The binder covers a surface of its target, a KTSC domain-containing protein from Pseudomonadota, that spans a helical stretch, several strands and nearby loops. Aromatic side chains lie among polar and charged ones there. The binder is a 121-residue nanobody with three binding loops, CDR1 to CDR3, on a supporting framework.

Target sequence: MTVNIAMEAVNSSQIHSIGHDAATNTLAIRFKQRGEPAALYHYQNVTADDFAAFKGAESIGSHFGRCFKADTERFPFQRINEEKTEE

Starting binder: QVQLVESGGGLVQAGGSLRLSCAASGFTFEILSMHWYRQAPGKEREWVAAIMVDVGFTHYADSVKGRFTISRDNAKNTVYLQMNSLKPEDTAVYYCNVVVEKAPFENEHYWGQGTQVTVSA

Computed backbone of the complex, before any changes:
């Protein structure tokens, strides 16, 4: 079951919006592709303190790149399938 | 069989360029991201660049930013590292690293054997 996480837009060339769910320690990131909102990813084990540091970073994209690159075993992640077939 | 094959290394003079390739084959799980690392003699392995393959998000180490470009060809499951304005300190074995999603929130890393890059003064 996918947690619905409220998103807020950020000023970044590669990241459209971010969100966090403190109850599940889940970070949500929506990336940009060609300047448009694109895929949604969820990362586990991201505390409220981790999110606050991320949200307050001078560069959202650079901060994400450091955390994502450095510790993919600590922050397991999943691409979220958003296609909903209703027919 | 899962395979990661790096190629494109070699000897080049300072100021020159090389393009490294990492071809991934035999993967049954979805590849989420691909990375380049490097390790110089007597030093720890250091991260160089990353790409999230479906959206094209890229990130670079400060030491290579503006000189190196990571890119992908999803039709071939291949990632490239274009290295321009090379310096002797870029001399290292360059490794490809692939991250897959084995199951929801289960990520696995795969490593290539490396390709040597030597930049002469």

All structures and binding changes here are computed from modelled interfaces, not measured. Numbering runs sequentially along each chain and follows no antibody scheme. Every replacement is made in the working design, the best binder so far.

## Variant 1: Glu101 to Gln

Glu101, in the binder's CDR3, rests against target Gln78. Which way does predicted affinity move with Gln here?

Result: It stays about level, and Glu101 remains. Gln keeps the contact and adds a hydrogen bond to the backbone of target Arg79, while binder Ser33 gains one to target Lys69. The charge appears dispensable.

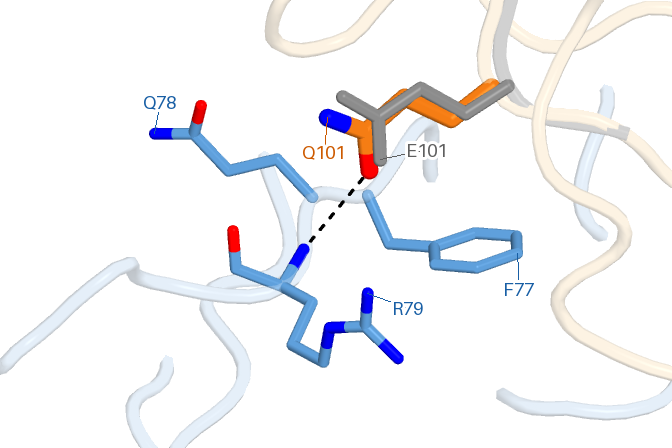
Glu101 to Gln, with the old side chain gray, the new one orange, and target Phe77, Gln78 and Arg79 blue. These views use one predicted model apiece and draw its polar contacts as dashes; the text follows the consensus of the predictions, so the two can differ.

## Variant 2: Val55 to Trp

Val55, in CDR2, nestles against target Phe31 and Ala39. Would you classify the Trp variant as affinity-enhancing, affinity-reducing or neutral?

Result: Strongly affinity-reducing in the prediction, so Val55 stays. No reliable bound arrangement emerges. The large indole ring probably cannot fit where valine sits.

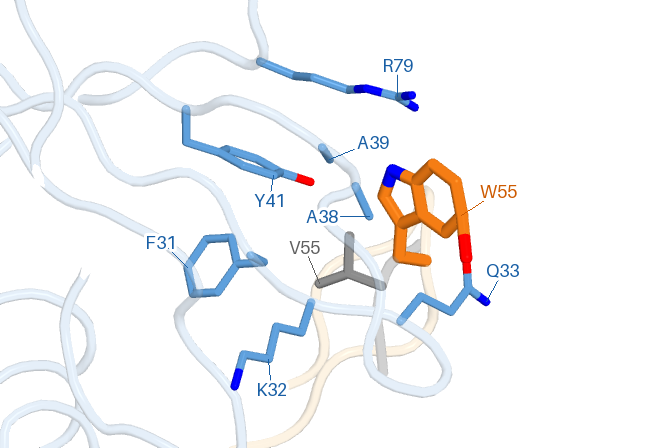
Val55 to Trp, with target Phe31, Ala39 and Tyr41.

## Variant 3: Asp54 to Tyr

Asp54, in CDR2, forms a salt bridge with target Arg79 and hydrogen bonds with target Tyr41 and, through backbone, Gln33. Does the Tyr variant bind less well than the working design?

Result: Yes, it is predicted to bind far less well and is dropped. Its placement is uncertain, but losing the negative charge and adding bulk are both plausible causes.

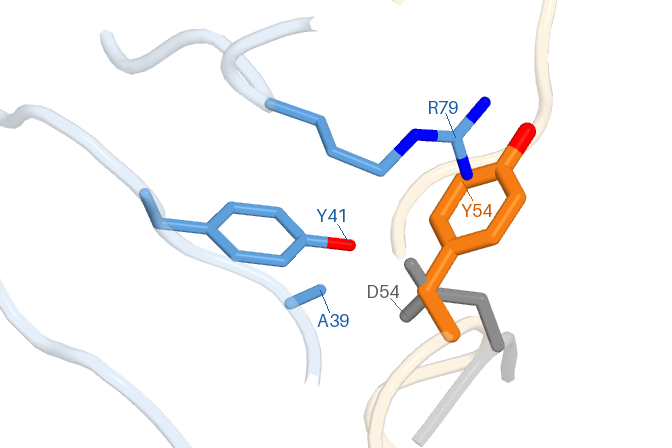
Asp54 to Tyr, overlaid on the earlier pose, with target Ala39, Tyr41 and Arg79.

## Variant 4: Val55 to Ser

Small, polar serine replaces the valine that touches target Phe31 and Ala39. Is this variant predicted to be the better binder?

Result: No, it is predicted to be far worse, and Val55 stays. The model finds no convincing complex. Serine likely offers too little nonpolar surface for this patch.

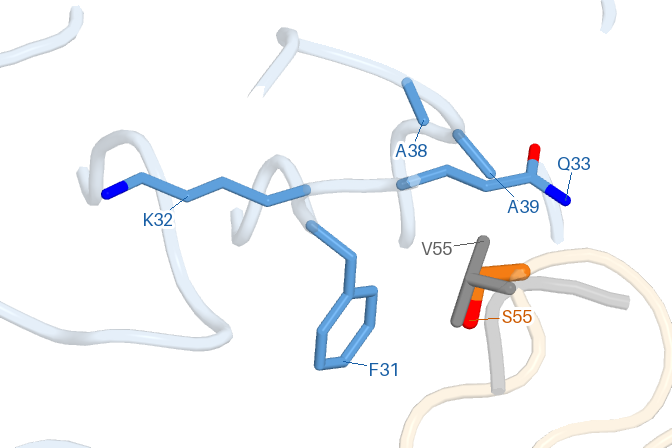
Val55 to Ser, with target Phe31, Gln33 and Ala39.

## Variant 5: Asp54 to Ile

Branched, nonpolar isoleucine replaces the aspartate that links target Gln33, Tyr41 and Arg79. In which direction does computed affinity move?

Result: Sharply downward, so Asp54 is retained. The variant cannot be placed with confidence. Since Ile and Tyr differ in shape but fare alike, the missing carboxylate is the likely common cause.

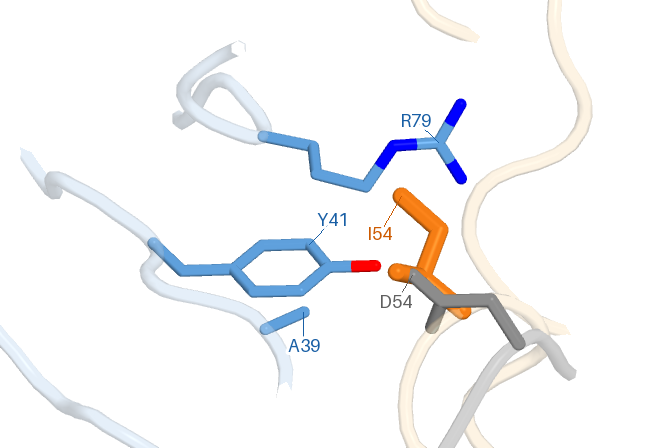
Asp54 to Ile, overlaid on the earlier pose, with target Ala39, Tyr41 and Arg79.

## Variant 6: Phe105 to Tyr

Phe105, in CDR3, lies against target His42, Gln44, Pro76, Phe77 and Gln78. Is Tyr affinity-enhancing, affinity-reducing or neutral?

Result: Affinity-enhancing, as modelled, and Tyr105 joins the working design. It keeps those contacts, reaches target Tyr43, and hydrogen bonds to Gln78 and, backbone to backbone, to Phe77. Binder Leu32 also meets target Arg79. A ring bearing a hydroxyl seems to suit this partly polar surface.

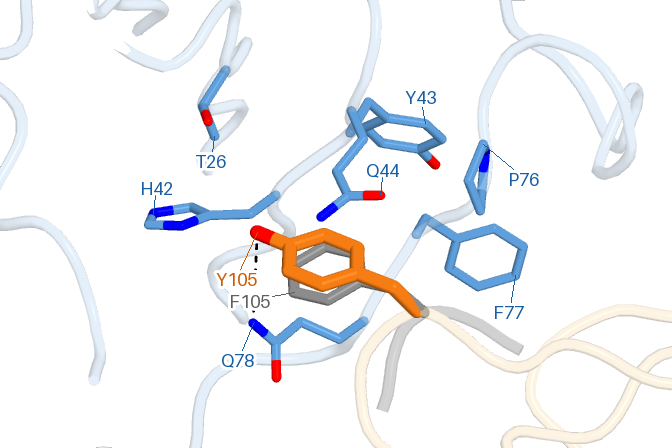
Phe105 to Tyr, with target His42, Tyr43, Gln44, Pro76, Phe77 and Gln78.

## Variant 7: Phe57 to Arg

Phe57, in CDR2, sits among target Gln14, Ile15, Phe31, Gly61, Phe64 and Gly65. Is the Arg variant expected to bind less well than the working design?

Result: Yes, much less well, and Phe57 stays. No dependable binding geometry is found. This largely hydrophobic pocket probably cannot compensate for stripping water from a charged group.

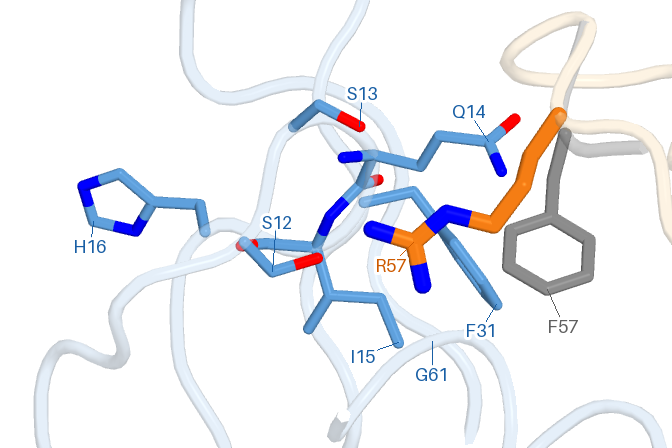
Phe57 to Arg, overlaid on the earlier pose, with target Gln14, Ile15, Phe31 and Gly61.

## Variant 8: Glu101 to Asp

In the working design, Glu101 touches target Gln78 and now hydrogen bonds to the Arg79 backbone. Is the Asp variant predicted to be the better binder?

Result: No, it is predicted to be worse, so Glu101 stays. Asp makes no lasting contact, binder Tyr105 loses its hydrogen bonds, and binder His109 no longer leans on target Thr72. One carbon shorter, Asp apparently cannot span the gap.

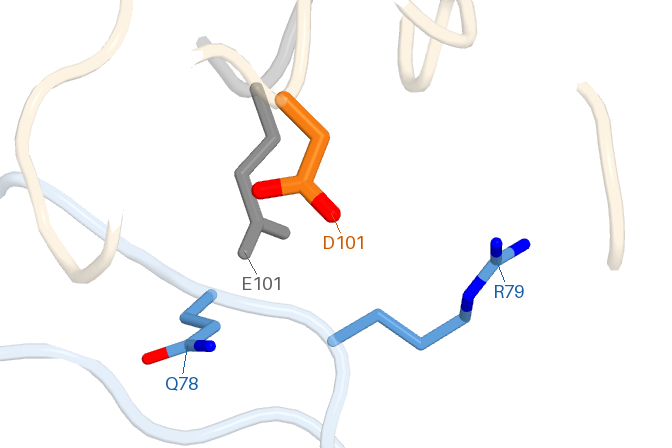
Glu101 to Asp, with target Gln78 and Arg79.

## Variant 9: Glu101 to Gln

Gln again replaces the glutamate contacting target Gln78 and Arg79, this time alongside binder Tyr105. Which way does predicted affinity move?

Result: Essentially nowhere, and Glu101 remains. Gln makes the same contacts. Taken with the Asp variant, this suggests that length matters more than charge here.

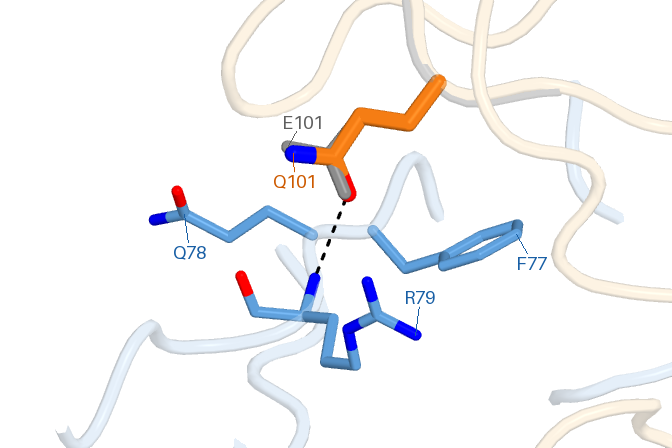
Glu101 to Gln, with target Phe77, Gln78 and Arg79.

## Variant 10: His59 to Val

His59, in CDR2, meets Ser62 and Gly65 on the target's helical stretch. Does Val enhance affinity, reduce it or leave it unchanged?

Result: It enhances predicted affinity and is carried forward. Val59 touches only target Gly65, which binder Trp47 now contacts in place of Phe57. Binder Tyr37 gains a hydrogen bond to the backbone of target Ala70, and binder His109 reaches target Glu73. A compact nonpolar residue may let the framework settle closer.

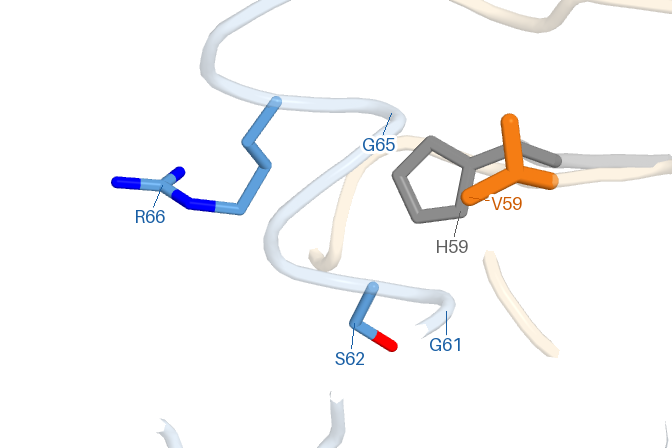
His59 to Val, with target Gly61, Ser62, Gly65 and Arg66.

## Variant 11: Pro104 to Gln

Pro104, in CDR3, only grazes target Gln78. Does the Gln variant bind less well than the working design?

Result: No, about as well by prediction, and Pro104 stays. Gln is equally peripheral, which may explain the tolerance, although binder Glu101 loses its hydrogen bond and Tyr105 some packing.

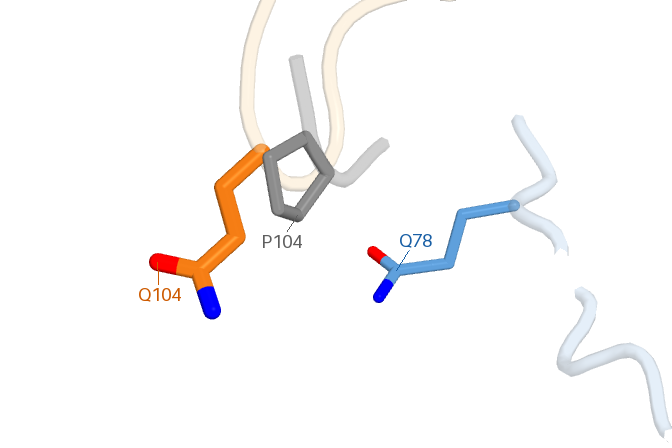
Pro104 to Gln, with target Gln78.

## Variant 12: Val59 to Asp

Binder Val59 rests on target Gly65. Is the Asp variant predicted to be the better binder?

Result: No, it is predicted to be worse, so Val59 remains. Asp merely brushes the helical surface, including the target's positive Arg66 and Lys69. Binder Ser33 and Tyr37 lose their hydrogen bonds, and Trp47 leaves target Gly65. A charge without a firm partner is probably costly here.

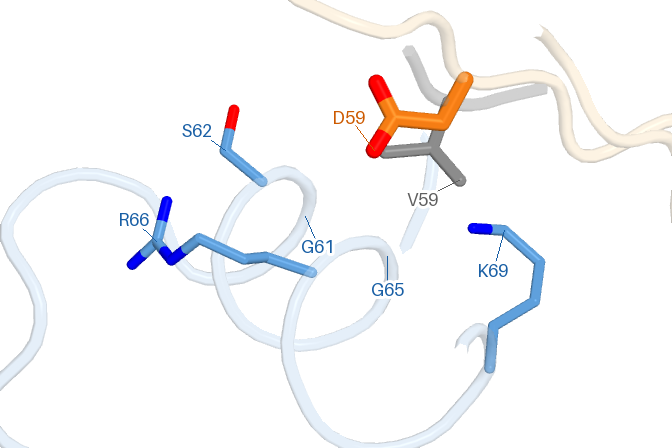
Val59 to Asp, with target Ser62, Gly65, Arg66 and Lys69.

## Variant 13: Ser33 to Gly

Ser33, in CDR1, hydrogen bonds to target Lys69. Where does computed affinity go with Gly?

Result: It holds roughly steady, and Ser33 is kept. Gly has only marginal contact with target Lys69, while binder Asn107 picks up target Pro76. The lost bond seems to contribute little.

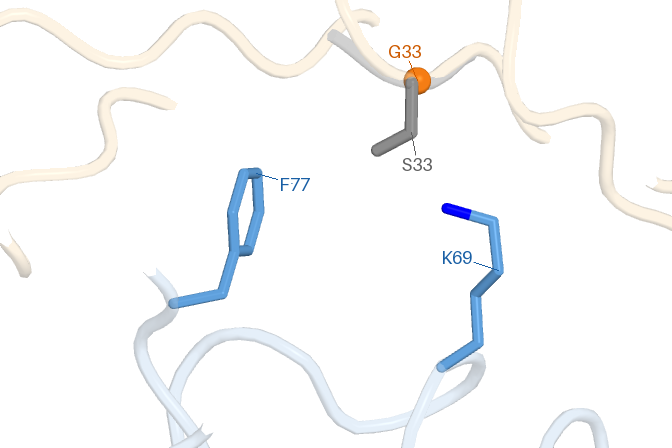
Ser33 to Gly, with target Lys69 and Phe77.

## Variant 14: Val55 to Ser

With binder Tyr105 and Val59 in place, Val55 still contacts target Phe31 and Ala39. Is Ser now affinity-enhancing, affinity-reducing or neutral?

Result: Strongly affinity-reducing in the model, so Val55 stays. Ser touches target Phe31 but loses Ala39. The gains elsewhere apparently cannot make up for this nonpolar packing.

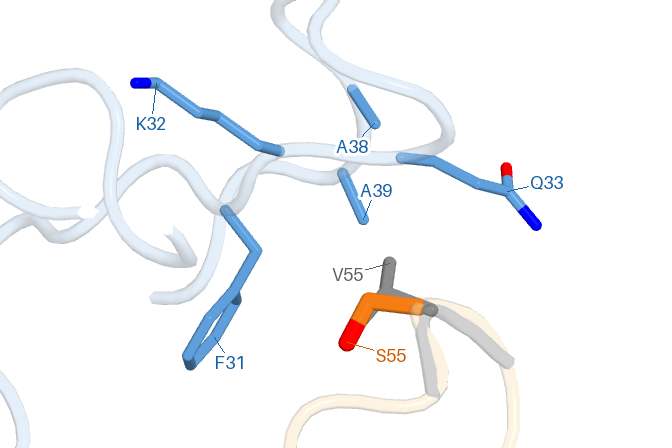
Val55 to Ser, with target Phe31, Gln33 and Ala39.

## Variant 15: Ser33 to Ala

Alanine lacks the hydroxyl of binder Ser33, the hydrogen-bond partner of target Lys69. Is this variant expected to bind less well?

Result: No, about equally well, and Ser33 remains. Ala skims target Lys69 and Phe77. As with Gly, the bond looks optional, perhaps because water can satisfy the lysine instead.

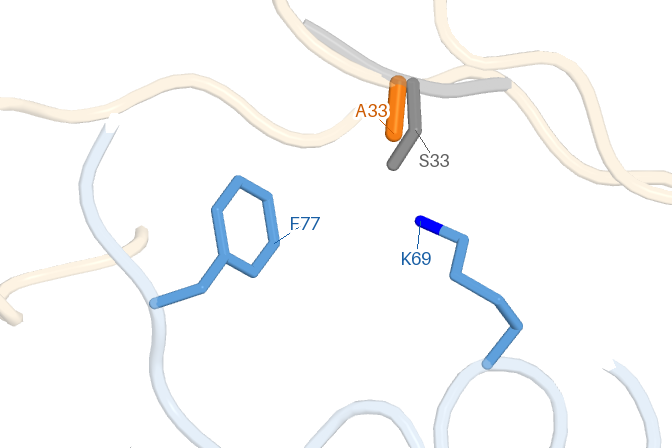
Ser33 to Ala, with target Lys69 and Phe77.

## Variant 16: Phe57 to Gln

Binder Phe57 occupies the pocket formed by target Gln14, Ile15, Phe31, Gly61 and Phe64. Is the Gln variant predicted to be the better binder?

Result: No, it is predicted to be far worse, and Phe57 stays. The binder shifts, leaving Gln against target Phe31 and Lys32. Some new contacts form, but binder Glu30 loses its salt bridge to target Arg79, and binder Asp54 its hydrogen bonds. Together with the Arg variant, this suggests that the hydrophobic ring anchors the loop.

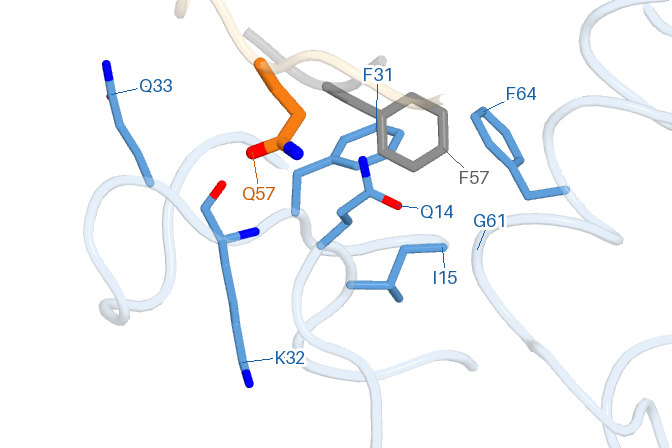
Phe57 to Gln, with target Gln14, Ile15, Phe31, Lys32 and Phe64.

## Variant 17: His35 to Leu

His35, in CDR1, presses against target Lys69. Which way does predicted affinity move with Leu?

Result: Upward, and Leu35 enters the working design. It touches the same lysine, so the contacts do not explain the gain. Leucine may better match the lysine's hydrocarbon stem.

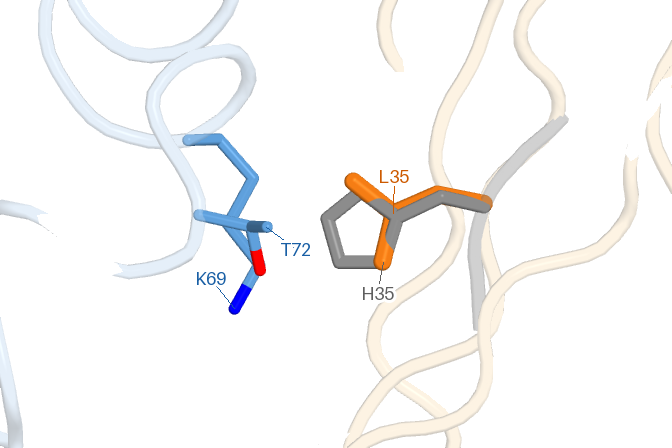
His35 to Leu, with target Lys69 and Thr72.

## What this target wants

The best design overall combines Phe105 to Tyr, His59 to Val and His35 to Leu. It is predicted to bind far better than the starting binder, with a confidently modelled interface.

Final binder: QVQLVESGGGLVQAGGSLRLSCAASGFTFEILSMLWYRQAPGKEREWVAAIMVDVGFTVYADSVKGRFTISRDNAKNTVYLQMNSLKPEDTAVYYCNVVVEKAPYENEHYWGQGTQVTVSA

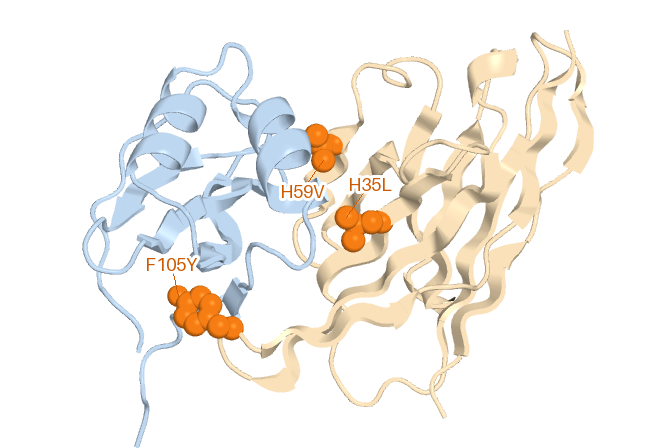
The final complex, with the target pale blue, the binder pale orange, and side chains that differ from the start as orange spheres.

The predictions favor preserving the binder's CDR2 core: a hydrophobic ring at 57 for the pocket around target Phe31 and Phe64, compact nonpolar Val55 beside target Ala39, and acidic Asp54 facing target Tyr41 and Arg79. Around that core, they favor aliphatic Val59 and Leu35 against the helical surface and Tyr105 against the strands. Binder position 101 appears to need the reach of Glu or Gln, whereas 33 and 104 tolerate the replacements tried.

In the binder, the predictions argue against polar or charged residues at 57, bulky or small polar ones at 55, removing the carboxylate at 54, shortening the side chain at 101, and placing a negative charge at 59.